Interviewer: The target is Nuclear protein SET, from Alteromonadales.

Target sequence: MEEFSVQDHTQDLEFVRSATLSTIVNTEIRPSALHGFGLHATAPIAAGTLLCVLDGQVMPIAHYQKMEAQIGPSLGPFRKYVYMECNYLDNQTLLARNFRTSYSYINHARDANTELVRHPLRLVALRDIAADEEMTVDYRKEQLSDDYLNDPAKQFL

Starting minibinder: SKEEEERRLRELYEELQRKIDELEDEFERKLEKDPDDERIFDEYLDEYLEAVDEFKRKVYEVEEEFAED

Computed backbone of the complex, before any changes:
């Protein structure tokens, strides 16, 4: 069972990359009622609205795991500068990023108002989102990640 | 000052971003020509680690400079 440490990256706003993925239109990072800081709508967003297309470096999951193993332990207090984040594309590859973006500040909720959709991997509004409402995603519904983690071959290693 | 320290750290952060972007571009170009060569990834990872280490050294130097204030 993963605890809140998965969202420690949202405890501050210090070093957020201003690259394309950091710019989801009509949103702003604010203090969150859920956890740390969170991404909030600044104007109403209609259901079905495309919020962003996820970007990053495509790489095999095995390569990312090796990077995490070698880079992660050495970071310590430098985690605020270098933040490794990924999104699975399939059971072999993922998109990798090295810095916090606006997407990094989308907190978890069971009744989330956004969803990742594929082909291409993109974030869309699940329902109407009011101005000033916090944007959320349900981490447990990342179907591809669950399929990867529940692979019988990996469970017997 | 605290404001000056933050400006210096932000400059280093942006420098690191540019350096990592360059490494990613180089990695992608090499991989496009030889998709199965594992040495390309290993070289990229080594250069990435070197860039992070250099960044850390520079950050410590800035922090030491302003810690005596």
């Amino acid at each position: 069972m993963e605890e809140f440490s998965v969202q420690d990256h949202t405890q501050d706003l210090e070093f957020v990359r201003s690259a394309t993925l950091s710019t989801i239109v009509n949103t702003e990072i604010r203090p969150s009622a859920l956890h740390g800081f969170g991404l909030h709508a600044t104007a109403p967003i209609a259901a079905g609205t495309l919020l962003c297309v996820l970007d990053g470096q495509v790489m095999p999951i095995a390569h990312y795991q090796k990077m995490e193993a070698q880079i992660g332990p050495s970071l310590g207090p430098f985690r605020k500068y270098v933040y490794m984040e990924c999104n699975y594309l399939d059971n072999q590859t993922l998109l990798a990023r090295n810095f916090r973006t606006s997407y990094s500040y989308i907190n978890h909720a069971r009744d989330a108002n956004t969803e990742l959709v594929r082909h291409p991997l993109r974030l869309v509004a699940l329902r109407d989102i009011a101005a000033d409402e916090e944007m959320t995603v349900d981490y447990r519904k990342e179907q591809l990640s669950d399929d990867y983690l529940n692979d019988p071959a990996k469970q017997f290693l | 000052s605290k404001e000056e320290e933050e400006r210096r750290l932000r400059e280093l952060y942006e420098e690191l971003q540019r350096k990592i972007d360059e490494l990613e571009d180089e990695f992608e170009r090499k991989l496009e020509k030889d998709p199965d060569d594992e040495r390309i990834f290993d070289e990229y990872l080594d250069e990435y680690l070197e860039a992070v280490d250099e960044f850390k050294r520079k950050v410590y130097e800035v922090e030491e400079e302003f810690a005596e204030d």

Designer: All structures and interface effects described here are computed predictions, not measurements.

Interviewer: What does p.Leu31Met/p.Leu49Gln/p.Val52Leu do?

Designer: It is predicted to stabilize the complex and becomes the parent sequence. On the binder's second helix, Val52 only grazes target Leu75, whereas the longer Leu52 packs against it, plausibly improving the hydrophobic fit. Gln49 keeps target Ile71 but gives up Gln70, and Met31 has no steady partner. The swaps arrive together, so none gets sole credit.

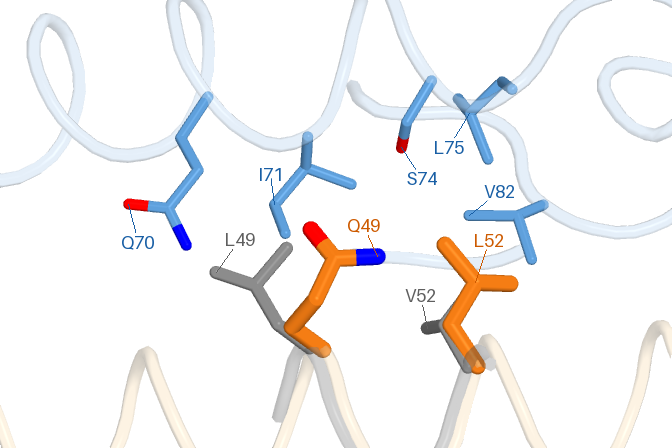
Binder p.Leu49Gln/p.Val52Leu near target Gln70, Ile71 and Leu75, with old side chains gray, new ones orange and target residues blue. In every panel, a dashed line is a polar contact in that particular model; the text goes by what most predictions agree on, which may be fewer bonds.

Interviewer: And p.Tyr13Leu/p.Asp21Phe/p.Glu24Gln, on the first helix?

Designer: The calculation sees little difference, so the parent stays. Leu13 holds target Tyr81 and Phe99 but loses Phe15, including the backbone hydrogen bond. Phe21 trades a salt bridge with target Arg17 for packing on Leu21, and Gln24 hydrogen-bonds to target Gln57 instead of Asn98. Gains and losses may cancel.

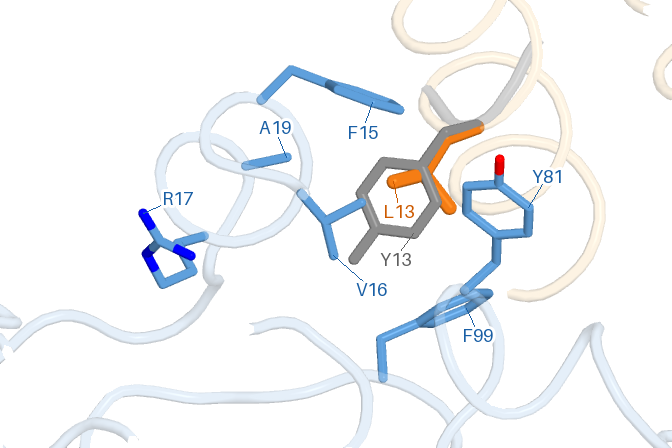
Binder p.Tyr13Leu near target Phe15, Tyr81 and Phe99.

Interviewer: How does p.Leu9Tyr/p.Tyr48Leu/p.Lys56Gln compare?

Designer: It is strongly disfavored by the calculation. Binder Tyr48 spans target Met67, Ile71 and Asn98, hydrogen-bonding to the last, while Leu48 reaches only Ile71. That loss is the likeliest cause, since Gln56 keeps the lysine's contacts and Tyr9 adds packing on target Phe15.

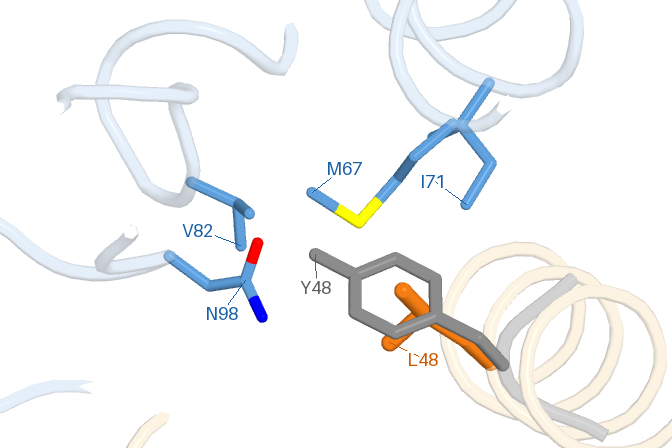
Binder p.Tyr48Leu near target Met67, Ile71 and Asn98.

Interviewer: What about p.Phe41Tyr/p.Tyr44Phe/p.Lys56Tyr?

Designer: This candidate is expected to hurt badly, and no reliable binding arrangement emerges. In the parent, Phe41 rests on target His63 and Lys66, Tyr44 hydrogen-bonds to target Gln57, and Lys56 bonds to the backbone of target Ser74 while lying against Phe78. Phenylalanine lacks Tyr44's hydroxyl, but there are no dependable new contacts to identify the cause.

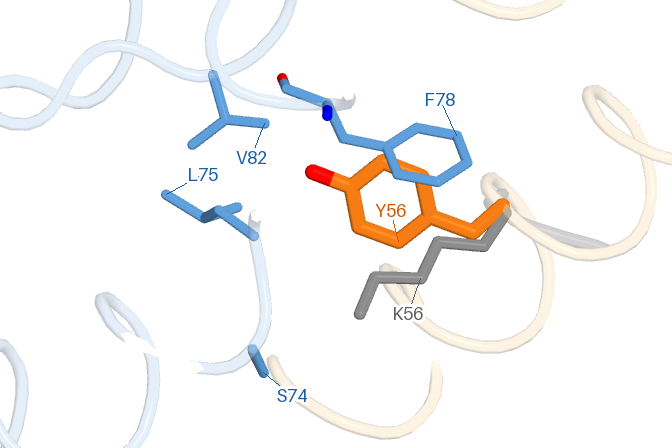
Binder p.Lys56Tyr, overlaid on the parent's pose, near target Ser74 and Phe78.

Interviewer: What happens with p.Asp21Trp/p.Glu38Leu/p.Lys56Asn?

Designer: A large destabilization is predicted, again without a trustworthy pose. Tryptophan cannot form binder Asp21's salt bridge to target Arg17, and Glu38 hardly meets the target to begin with. Asparagine may be too short to reach target Ser74 and Phe78 as lysine does, though that is only inference.

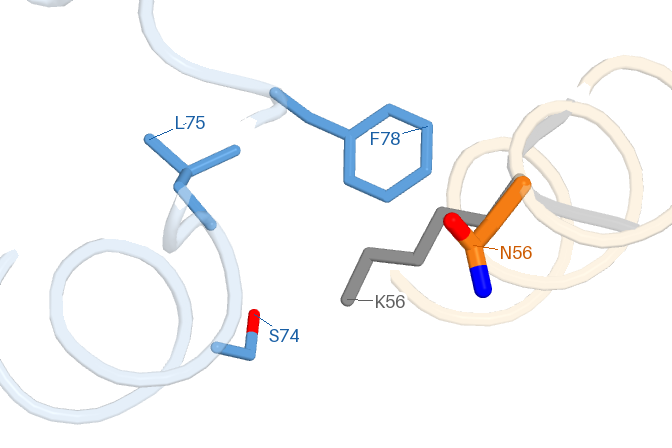
Binder p.Lys56Asn, overlaid on the parent's pose, near target Ser74 and Phe78.

Interviewer: And p.Glu38Met/p.Tyr48Trp/p.Gln49Arg?

Designer: Predicted affinity is about unchanged, and the parent is kept. Trp48 loses the hydrogen bond to target Asn98 but still covers it, along with Met67 and Ile71, suggesting that a broad ring matters more than the hydroxyl. Arg49 adds a hydrogen bond to target Gln70, which might compensate. Met38 finds no lasting contact.

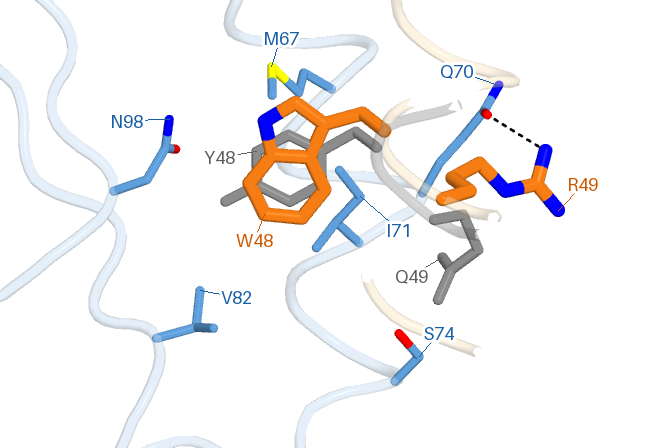
Binder p.Tyr48Trp/p.Gln49Arg near target Met67, Gln70, Ile71 and Asn98.

Interviewer: Where does p.Tyr13Val/p.Glu24Gln/p.Gln49Tyr land?

Designer: It is expected to reduce affinity sharply. Val13 touches target Phe15 and Tyr81 but loses Phe99 and the backbone hydrogen bond. The earlier neutral candidate also had Gln24, and its Leu13 kept target Phe99, so valine may be too short. Tyr49 still packs on target Ile71 but cannot be ruled out.

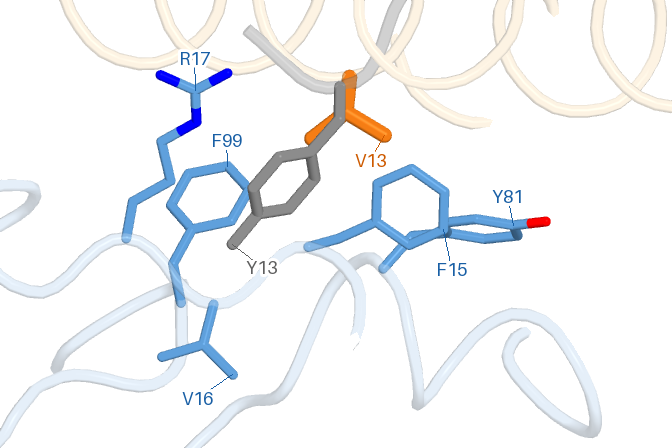
Binder p.Tyr13Val near target Phe15, Tyr81 and Phe99.

Interviewer: What is the result for p.Leu9Ile/p.Tyr13Asp/p.Ile20Val?

Designer: The calculation disfavors it. Asp13 puts a charge beside the target's aromatic rings and scarcely meets them. Binder positions 13, 16 and 20 all lose target Phe99. Ile9 gains packing on target Phe15 and Tyr81, apparently too little to make up for that.

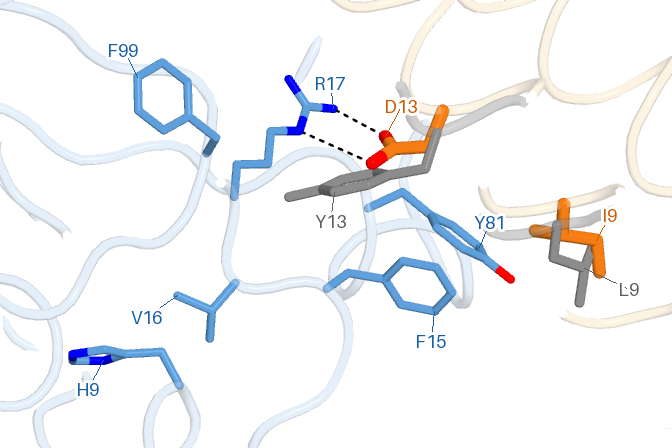
Binder p.Leu9Ile/p.Tyr13Asp near target Phe15, Tyr81 and Phe99.

Interviewer: How about p.Arg10Lys/p.Glu24Thr/p.Asp42Pro?

Designer: These swaps are predicted to destabilize the complex greatly. Lys10 loses arginine's hold on target Glu14 and Phe15, Thr24 drops the hydrogen bond to target Asn98, and Pro42 removes the salt bridge with target Lys66. Proline may also distort the second helix, and the binder shifts position.

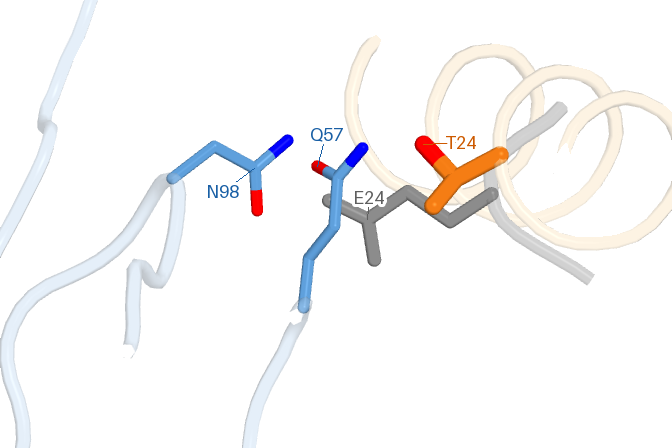
Binder p.Glu24Thr near target Gln57 and Asn98.

Interviewer: And p.Glu24Asp/p.Leu45Gly/p.Glu63Gln?

Designer: The predicted penalty is heavy. Binder Leu45 nestles among target Lys66, Met67, Gln70 and Ile71; glycine removes that side chain and tends to loosen helices. The shorter Asp24 only brushes target Gln57 and Asn98. Either could matter, whereas binder position 63 has no steady contact before or after.

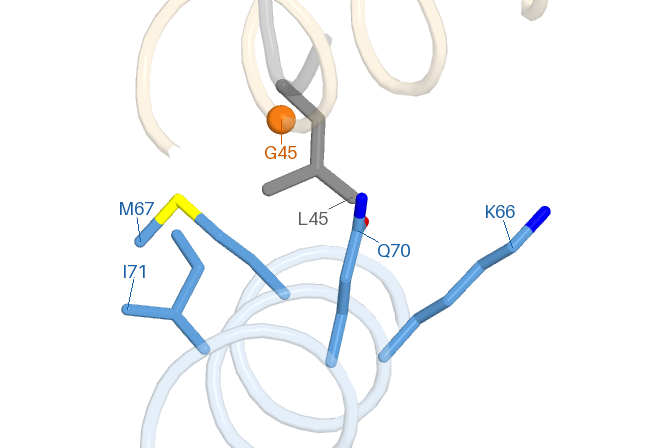
Binder p.Leu45Gly near target Lys66, Met67, Gln70 and Ile71.

Interviewer: What comes of p.Glu6Asp/p.Phe41Ile/p.Tyr48Glu?

Designer: It is expected to hurt substantially. Glu48 hardly engages the target surface that tyrosine covers, and a carboxylate is a poor match for Met67 and Ile71 there. Ile41 keeps target His63 but loses Lys66, and Asp6 has no stable partner. The binder moves, and its Tyr13 lets go of target Phe15.

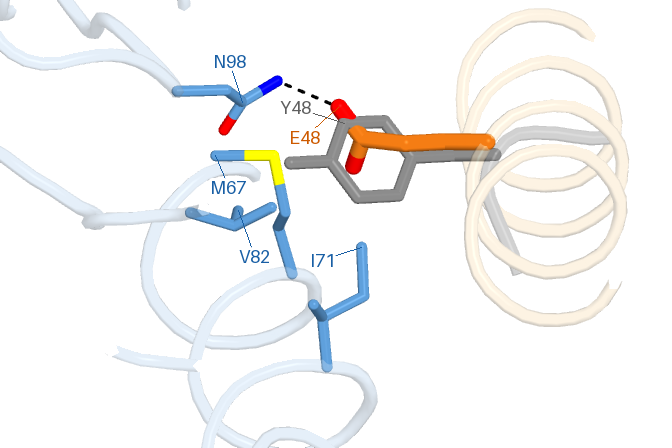
Binder p.Tyr48Glu near target Met67, Ile71 and Asn98.

Interviewer: What about p.Glu6Lys/p.Leu9Trp/p.Tyr60Ile?

Designer: The calculation puts it far below the parent. Lys6 removes a like-charge pairing with target Glu14, Trp9 packs on target Tyr81, and Ile60 keeps target Phe78, so the direct contacts don't explain the result. Bulky tryptophan may disturb neighboring binder Tyr13, which loses target Phe99 and its hydrogen bond to Phe15.

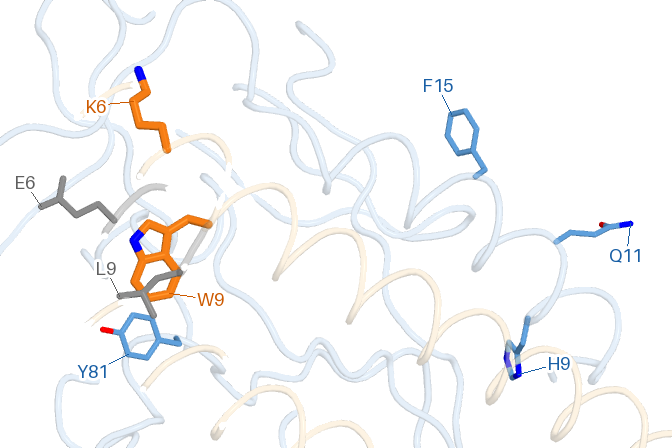
Binder p.Glu6Lys/p.Leu9Trp near target Gln11, Phe15 and Tyr81.

Interviewer: And p.Glu6Arg/p.Phe27Tyr/p.Phe41Leu?

Designer: This candidate is expected to enhance affinity, and it becomes the parent sequence. Arg6 replaces the likely repulsion from target Glu14 with a salt bridge to Asp12. Tyr27 extends from target Gln57 to Met59 and His63, hydrogen-bonding to the histidine. Leu41 keeps target His63 and Lys66, and binder Met31 now reaches target Pro60 and His63. Together these seem to outweigh losing binder Tyr13's hydrogen bond and Asp21's salt bridge.

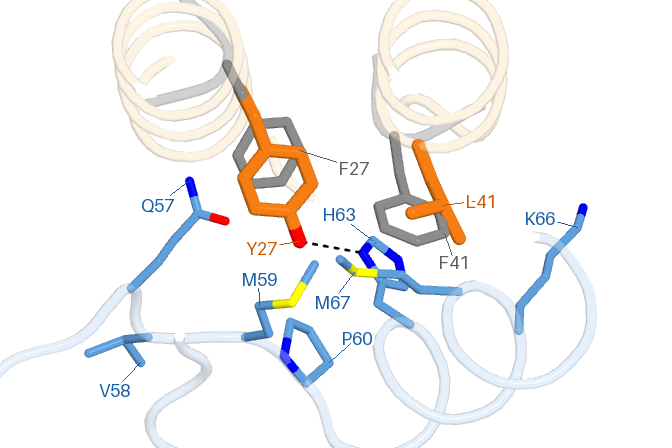
Binder p.Phe27Tyr/p.Phe41Leu near target Gln57, Met59, His63 and Lys66.

Interviewer: How does p.Tyr44Leu/p.Tyr48Asn/p.Leu52Ile fare against that parent?

Designer: It is predicted to destabilize the complex. Asn48 hydrogen-bonds to target Gln70 but abandons the ring's packing. Leu44 keeps target Met67, and Ile52 adds target Ile71 and Ser74 to Leu75. However, the binder shifts, pulling its Tyr13 and Leu16 off target Phe99. The missing ring at 48 is a plausible cause.

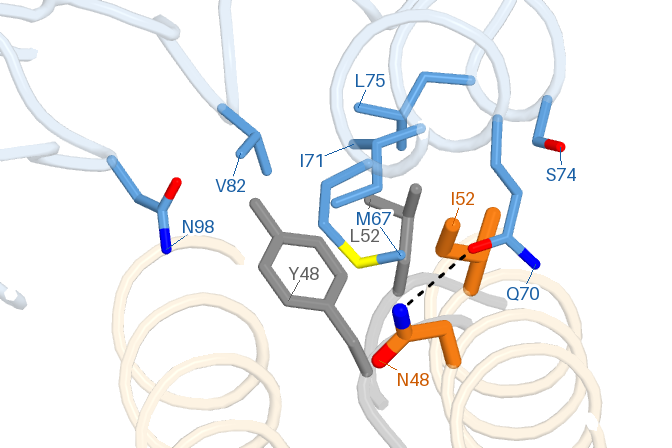
Binder p.Tyr48Asn/p.Leu52Ile near target Gln70, Ile71, Leu75 and Asn98.

Interviewer: What does p.Tyr27Ser/p.Asp42Glu/p.Lys56Tyr give?

Designer: A steep drop in predicted affinity, with no convincing placement of the binder. Serine is probably too small to span target Gln57, Met59 and His63, while Glu42 preserves the charge that pairs with target Lys66. Every candidate replacing binder Lys56 fares poorly, but always alongside other swaps.

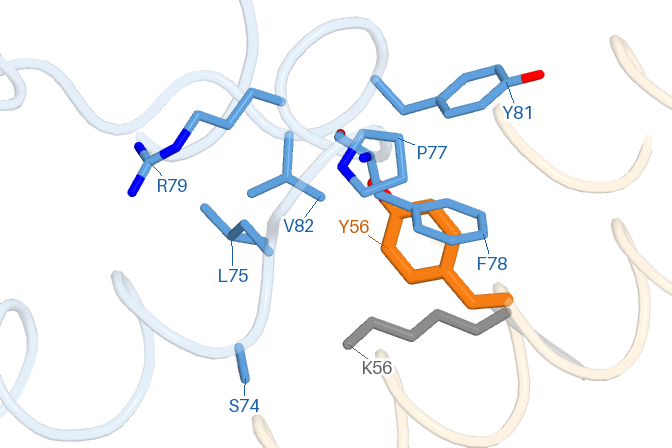
Binder p.Lys56Tyr, overlaid on the parent's pose, near target Ser74, Pro77 and Phe78.

Interviewer: And p.Leu9Tyr/p.Tyr48Asp/p.Phe55Trp?

Designer: It is heavily disfavored, and the calculation cannot settle on a pose. Asp48 puts a short, charged group where a ring covered target Met67 and Ile71. Tyr9 and Trp55 add bulk where the parent packs on target Phe15, and on Phe78 and Tyr81, respectively. Their shares cannot be separated.

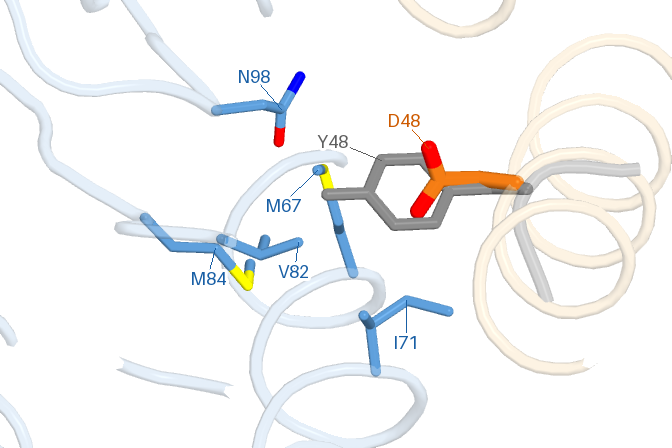
Binder p.Tyr48Asp, overlaid on the parent's pose, near target Met67, Ile71 and Asn98.

Interviewer: Which design comes out best?

Designer: The one carrying p.Glu6Arg/p.Phe27Tyr/p.Leu31Met/p.Phe41Leu/p.Leu49Gln/p.Val52Leu. It is predicted to be far better than the start, with a confidently modelled interface.

Its sequence: SKEEERRRLRELYEELQRKIDELEDEYERKMEKDPDDERILDEYLDEYQEALDEFKRKVYEVEEEFAED

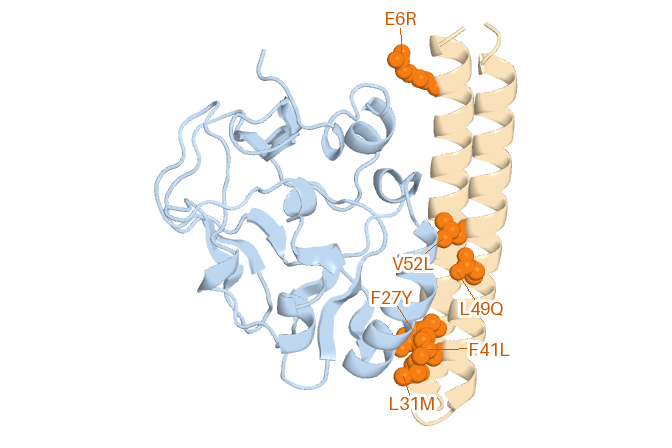
The whole final complex, target pale blue and binder pale orange, with side chains that differ from the start as orange spheres.

Interviewer: What does this target want from a binder?

Designer: The predictions favor broad hydrophobic packing from both helices, edged with polar contacts. On the first, Tyr13, Leu16 and Ile20 cover target Phe99, Glu24 reaches target Gln57 and Asn98, and Tyr27 and Met31 meet target His63. On the second, they favor a large aromatic at 48 over target Met67, Ile71 and Asn98, leucines at 41, 45 and 52, and Phe55 and Lys56 against target Phe78. Binder Arg6 and Asp42 complement target Asp12 and Lys66.

They disfavor candidates with small or acidic residues at binder 13 and 48, shorter side chains at 24, serine at 27, replacements for Lys56, or glycine or proline in the second helix. Because the swaps come in groups, each preference remains an inference.